Client: The target is a bacterial 8-oxo-dGTP diphosphatase: MILYSLMKEVAAAIILDDEKRILLARRKTGEVLAGYWEFPGGKIEDGETPQQCIERELFEELNVKSVGKKILGEIIYHYNRNKIKLIGVLTDLIDKNFLLTVHDKILWVSSTKVLNYNLAPADVVLFQKIRRYIKNV

The starting minibinder is: MIKFKSFKEWKKKVEDLIFEIDFSQSFLNFALKNLPENPSDEQIENLKFIVKKIEKDEKLLEEAIKQPQ

Co-folded model of the target and the binder:
Amino acid sequence: MILYSLMKEVAAAIILDDEKRILLARRKTGEVLAGYWEFPGGKIEDGETPQQCIERELFEELNVKSVGKKILGEIIYHYNRNKIKLIGVLTDLIDKNFLLTVHDKILWVSSTKVLNYNLAPADVVLFQKIRRYIKNV
Amino acid sequence: MIKFKSFKEWKKKVEDLIFEIDFSQSFLNFALKNLPENPSDEQIENLKFIVKKIEKDEKLLEEAIKQPQ
């Protein structure tokens, strides 16, 4: 067995509406994380900032234009041998013309109820770290 | 058959497959740990999908290693 550890950087969009609810998106069937909720986002590509990644990913996955803003925090999540750095990016939507591609449902939820949803494991850890910063945004 | 234009492209594909297999295996374990005693048909189908994805990615990895460029 090769003792080789890989790390990928992943951005997650923390999107608030005017009522300070947070956007959650549920992964559709036919994927590893099917049925789990997440903060939408994706892998950061070479040469991208986390904000640029979020802007690209939200357009690709949800068909919405957005502006990535400040980084609220980050975590390292370990799989068996490999890990991700999951980076939470405060994000504003320019429009709300949602068309889902990899998700089957979206919801705006109160920050106090986010953990009542069956989030992907890494997203649970991220939210626990950054939730205090969302309180005063 | 996958053809790679460079060593860098090949190495990235191999690393991506290693990462994806590890992620899928980790999540399969997580899903099994949280599976209820009477799982739904949908829950079982999701597990089957993960197993099939791991098998597919392992075959792709084996193919990529045999033909590095």

Consultant: All structures and effects discussed here come from computation, not from experiment.

Client: Is the binder mutation F49->L bad news for binding?

Consultant: Yes, the prediction is bad news. On the binder's second helix, F49 lies against the target's G30, E31 and V32, whereas leucine only grazes T29 and G30. Binder E15 also loses its hydrogen bond to target Y4. A broad ring probably covers this loop better, and F49 stays.

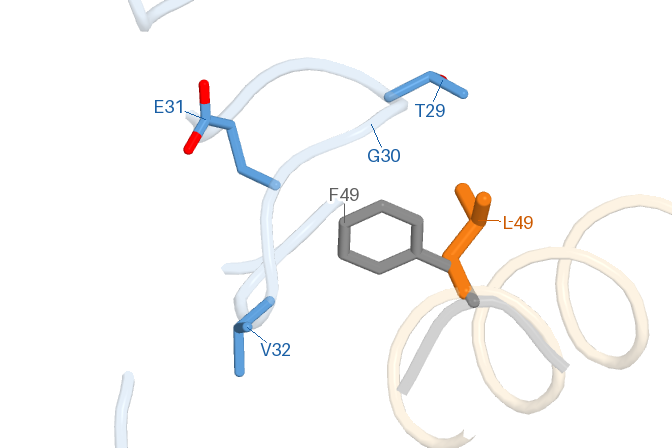
F49->L beside target T29 to V32, with the old side chain gray, the new one orange and target residues blue. Only one of the repeated predictions is pictured each time, with dashes for its possible hydrogen bonds; a bond that most other predictions lack is treated as absent in the text.

Client: Does F49->Y weaken or strengthen binding?

Consultant: Neither; predicted binding is steady. Tyrosine keeps the ring against target G30, E31 and V32 and adds a hydrogen bond to the G30 backbone. That brings no clear gain, perhaps because water satisfies these groups equally well. The baseline keeps phenylalanine.

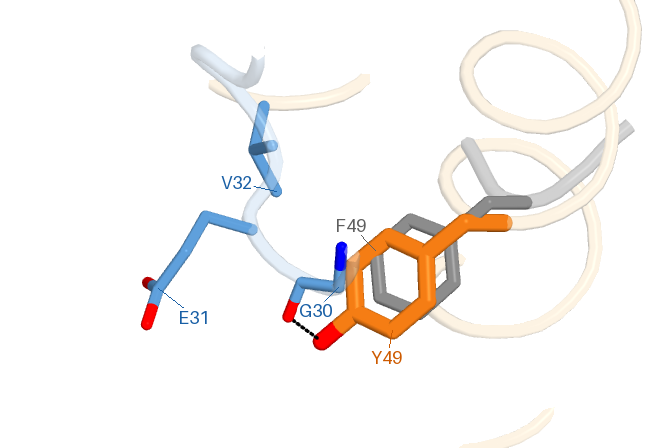
F49->Y next to target G30, E31 and V32.

Client: Does F19->Q/K53->E improve recognition of the target?

Consultant: No, predicted recognition is far worse, with no reliable bound structure. On the first helix, binder F19 nestles among target L6, K8, Y79, N82, K83 and I84, while binder K53 rests on V32. Glutamine gives up hydrophobic surface and glutamate reverses a charge; either could be responsible. Both are dropped.

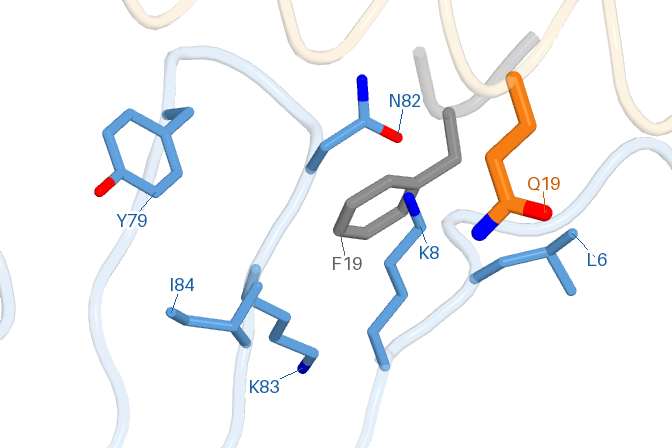
F19->Q among target L6, K8, Y79 and N82 to I84.

Client: What is the expected outcome of F27->L/E42->L?

Consultant: Probably much diminished binding, and the complex cannot be modelled with confidence. Binder F27 fills a hydrophobic patch of target V32, L33, Y36 and P121, while binder E42 only brushes T29. Losing the ring is the likelier cause, though this pair cannot establish that. Neither mutation is kept.

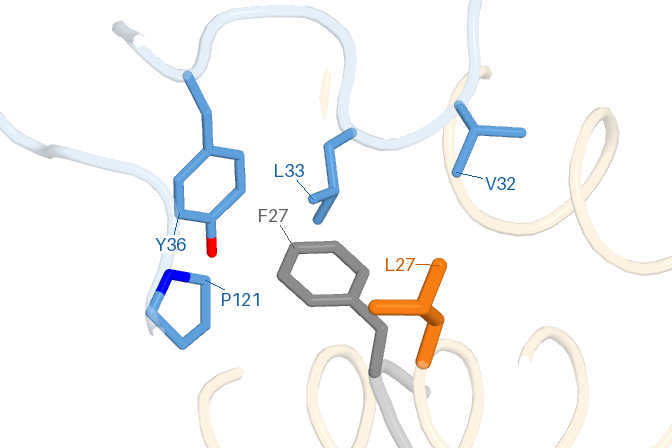
F27->L facing target V32, L33, Y36 and P121.

Client: How does D16->E/F23->I/S26->D/F49->Y bind compared with the baseline?

Consultant: It is predicted to bind far more weakly, with no dependable placement. In the baseline, binder D16 forms a salt bridge with target K8, F23 contacts V32, L33 and Y79, and S26 touches Y79. F49->Y is tolerated alone, so suspicion falls on the others, such as the ring lost at 23 or the charge added at 26. The baseline stands.

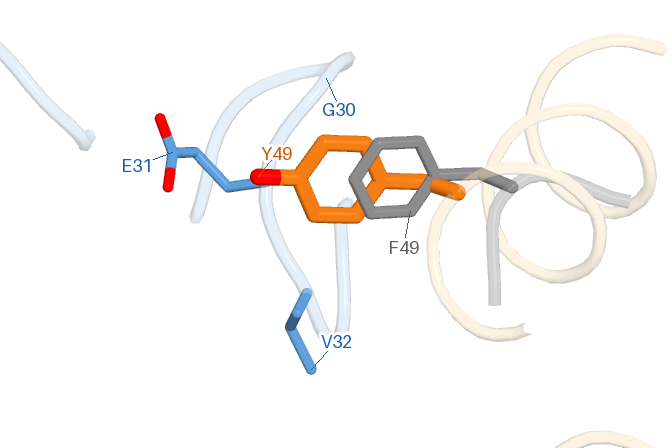
F49->Y, one of this variant's mutations, near target G30, E31 and V32.

Client: Would ordering F30->L give me a better binder than I have now?

Consultant: No, a worse one is predicted. Binder F30 spans target Y36 and P121, but leucine reaches only Y36. Elsewhere, binder D22 gains a hydrogen bond to target N80 and F27 meets Y79, while F19 leaves Y79 and I50 leaves V32. The ring seems necessary to cover this patch, so it stays.

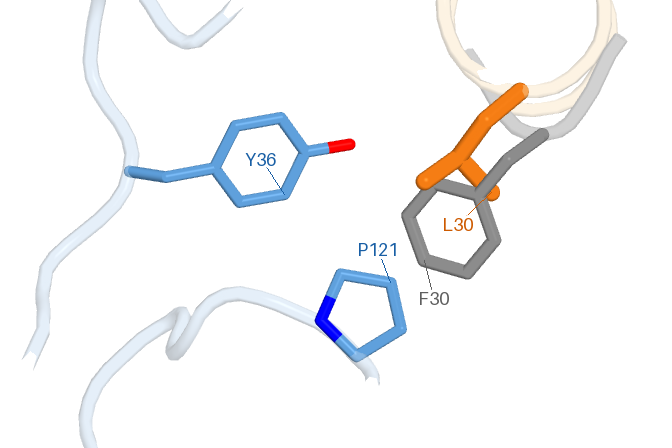
F30->L beside target Y36 and P121.

Client: Is S26->N/N46->H bad news for binding?

Consultant: No, it is predicted to be good news. Binder N46 scarcely reaches target A34, whereas histidine hydrogen-bonds to the V32 backbone. Binder N26 touches target Y79 as serine does, D22 gains a hydrogen bond to N80, and F49 loses V32. The added bonds may explain the gain, but neither mutation can be credited alone. Both enter the baseline.

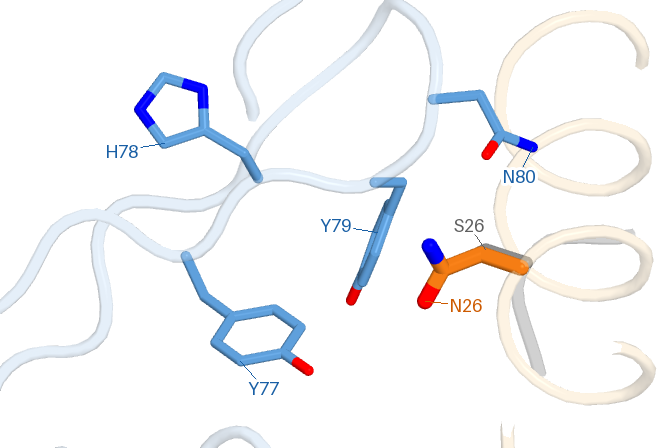
S26->N alongside target Y77 to N80.

Client: Does D22->E weaken or strengthen binding?

Consultant: It sharply weakens predicted binding. Binder D22 hydrogen-bonds to the backbone of target N80, R81 and N82, and to both asparagine side chains. Glutamate holds only N82. The charge is identical, so the extra methylene probably pushes the carboxylate out of register with the loop. D22 stays.

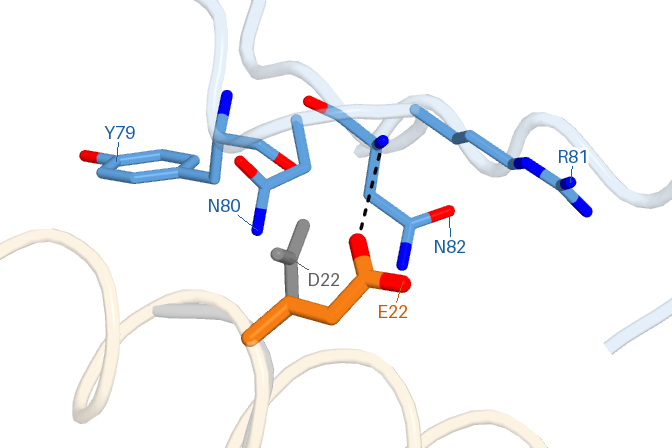
D22->E at the target loop from Y79 to N82.

Client: Does N26->I/K53->M improve recognition?

Consultant: No, predicted recognition worsens greatly, and no convincing complex emerges. Binder N26 sits against target Y79, and K53 against V32. Branched isoleucine may fit poorly beside Y79, and methionine removes a charge, but their effects cannot be separated. Both are discarded.

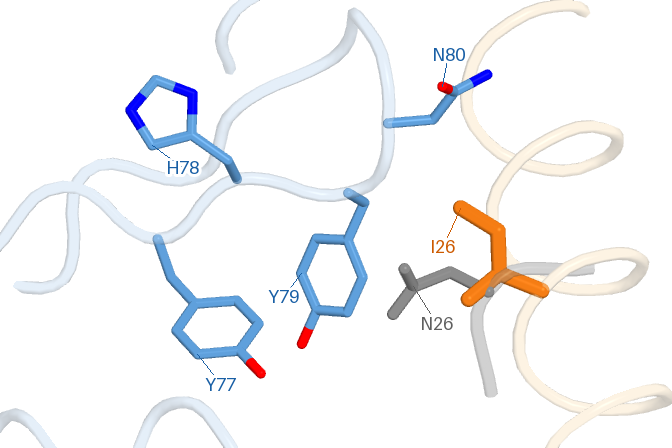
N26->I near target Y77 to N80.

Client: What should I expect from V14->A?

Consultant: Probably unchanged binding. Neither valine nor alanine at this first-helix position makes lasting contact with the target, so trimming it appears to cost nothing. The baseline is unchanged.

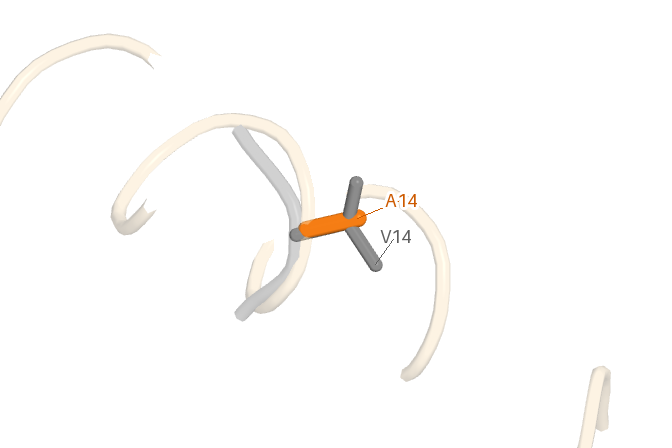
V14->A, with no target residue close enough to draw.

Client: How does A31->L bind compared with the baseline?

Consultant: It is predicted to bind more tightly. Binder A31 has no steady contact, but leucine reaches target Y36. It probably extends the hydrophobic surface that binder F27 and F30 already present to that ring. L31 joins the baseline.

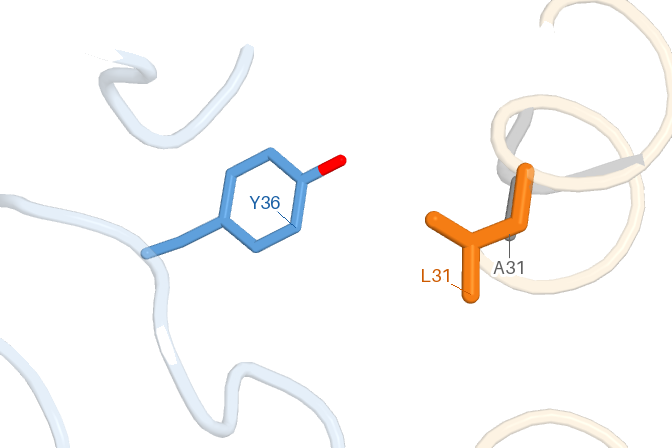
A31->L next to target Y36.

Client: Would ordering N26->A/H46->Y give me a better binder?

Consultant: No, a far worse one by prediction, without a trustworthy bound arrangement. Binder N26 touches target Y79, and H46 bonds to the V32 backbone while resting on A34. Alanine offers less surface, and the longer tyrosine probably cannot reproduce histidine's bond. Either may matter, and neither is adopted.

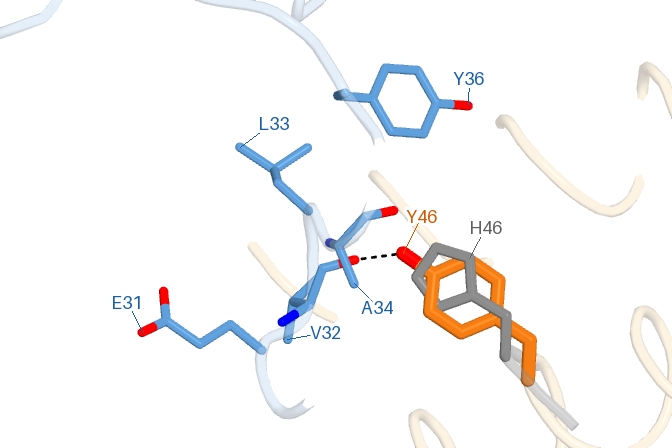
H46->Y beside target E31 to A34 and Y36.

Client: Is V14->A/F19->M/A64->I/I65->L bad news for binding?

Consultant: No, the prediction is good news. Binder M19 keeps phenylalanine's contacts with target L6, K8, Y79 and N82, gives up K83 and I84, and binder D22 now meets Y79. Binder positions 14, 64 and 65 have no steady target contact before or after. Flexible methionine may let the helix settle better, or the second-helix mutations may help the fold; the contacts do not decide it. All four are carried forward.

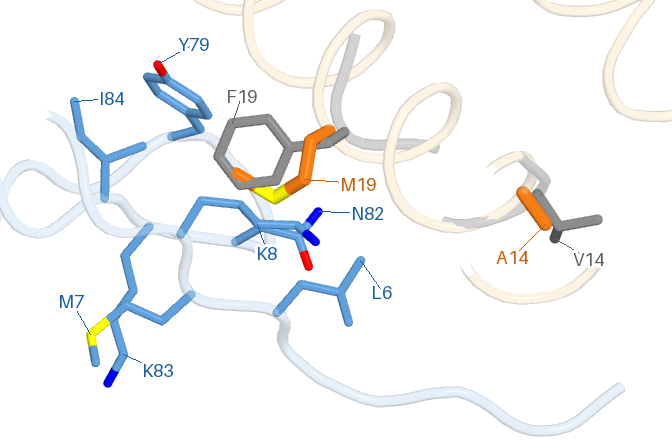
F19->M and V14->A, with target L6 to K8, Y79 and N82 to I84.

Client: Does M19->R weaken or strengthen binding?

Consultant: It weakens predicted binding severely, leaving no credible docking position. Binder M19 lies among target L6, K8, Y79 and N82. Arginine would bring a positive charge into a largely hydrophobic site beside K8, which probably explains the loss. M19 stays.

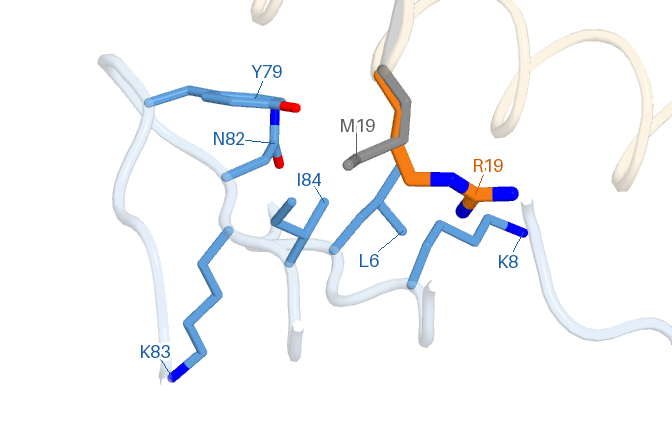
M19->R laid onto the earlier design's pose, among target L6, K8, Y79 and N82 to I84.

Client: Does I50->Y improve recognition?

Consultant: No, predicted recognition is much worse. Binder I50 presses against target V32, whereas tyrosine instead hydrogen-bonds to the L33 backbone. Binder F27 also loses V32, and H46 loses its backbone bond there. The larger ring seems to disrupt the fit around V32, costing more than its new bond returns. I50 is retained.

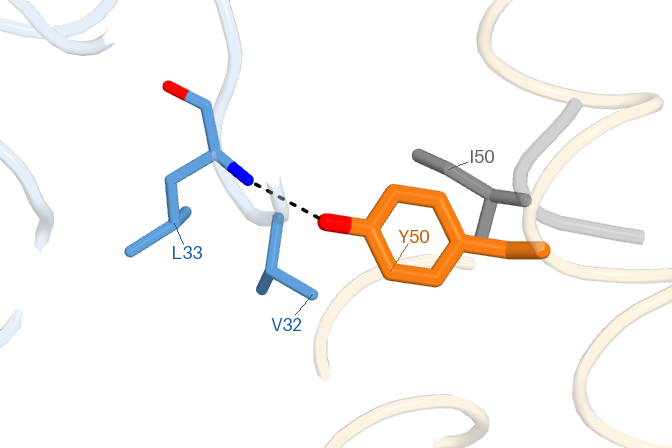
I50->Y beside target V32 and L33.

Client: What is the expected outcome of N26->S/N29->Y/F49->Q/K53->M?

Consultant: Probably greatly diminished binding. Binder S26 still touches target Y79, Y29 turns a faint contact with N80 into packing, and M53 spreads from V32 onto G30 and E31. However, binder Q49 loses the ring's hold on G30 and E31, and D22 loses a hydrogen bond to N80. Those losses plausibly outweigh the gains, though no single cause is isolated. None is kept.

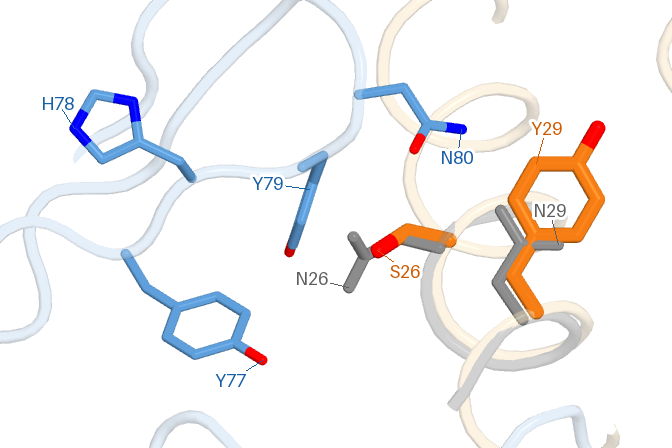
N26->S and N29->Y near target Y77 to N80.

Client: How does M19->F/E20->D/N26->S/E45->D bind compared with the baseline?

Consultant: It is predicted to bind more weakly. Binder F19 regains target K83 and I84, D20 loses glutamate's faint touch on V32, and S26 keeps Y79. Binder position 45 stays clear of the target, while D22 trades packing on Y79 for R81. These contacts do not clearly explain the decline, although the variant reverses mutations from two earlier gains. The baseline stands.

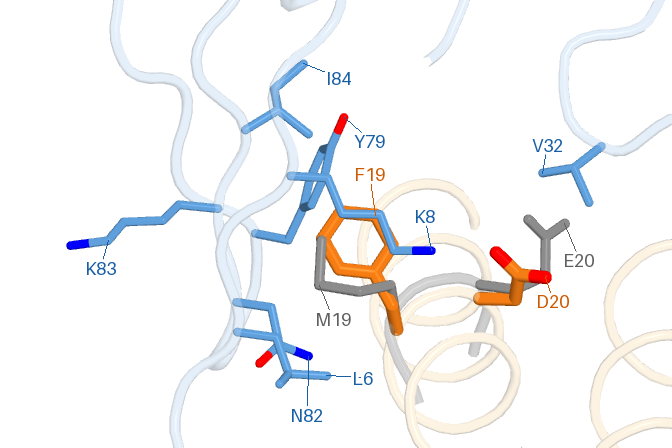
M19->F and E20->D with target L6, K8, V32, Y79 and N82 to I84.

Client: Would ordering M19->L give me a better binder?

Consultant: No, an equivalent one is predicted. Leucine loses methionine's contact with target L6 but keeps K8, Y79 and N82. The site appears to accept different hydrophobic shapes, and M19 remains.

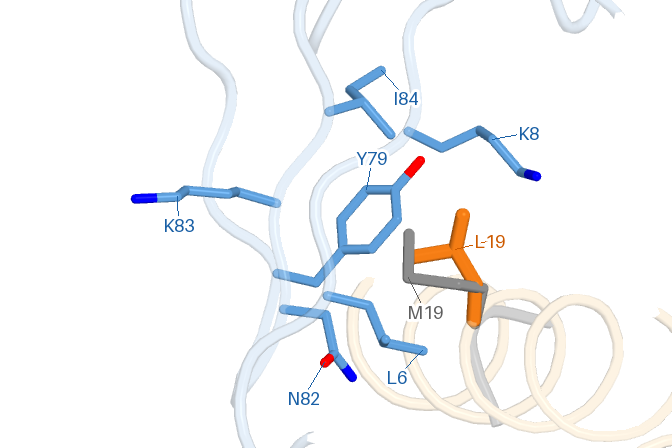
M19->L among target L6, K8, Y79 and N82 to I84.

Client: Which design comes out best overall?

Consultant: The one carrying V14->A/F19->M/S26->N/A31->L/N46->H/A64->I/I65->L. It is predicted to bind far better than the start, with a confidently modelled interface. Its sequence is: MIKFKSFKEWKKKAEDLIMEIDFSQNFLNFLLKNLPENPSDEQIEHLKFIVKKIEKDEKLLEEILKQPQ

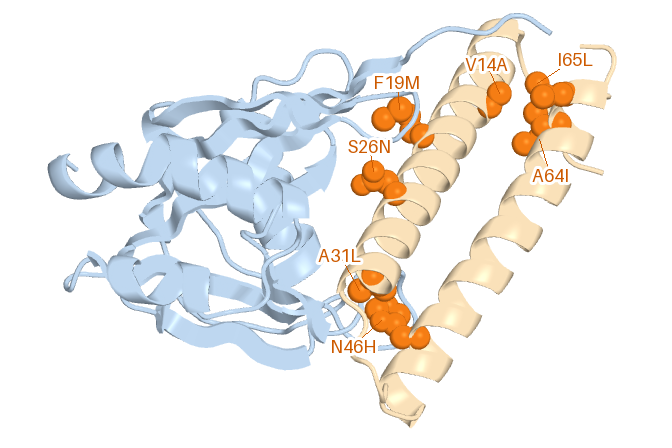
The whole final complex, with the target pale blue, the binder pale orange and side chains that differ from the start as orange spheres.

Client: What does this target want from a binder?

Consultant: The predictions favor a hydrophobic face on the first helix, anchored by precise hydrogen bonds. Binder 19 suits methionine or leucine, and tolerates phenylalanine, near target K8 and Y79. Binder F23, F27, F30 and L31 together cover target V32, L33, Y36, Y79 and P121. Binder 22 needs aspartate's short reach to grip the target's N80 to N82 loop, while D16 pairs with target K8.

On the second helix, they favor an aromatic ring at binder 49 against target G30 and E31, and isoleucine at 50 against V32. H46, bonded to the target's V32 backbone, and first-helix N26 are supported as a pair. Binder K53 is worth keeping, though it is only ever replaced alongside other mutations.

The predictions argue against a positive charge at binder 19, glutamate at 22, leucine in place of the rings at 30 or 49, and tyrosine at 50. An extra contact or hydrogen bond is unlikely to help if it disturbs the fit around target V32 or the N80 to N82 loop.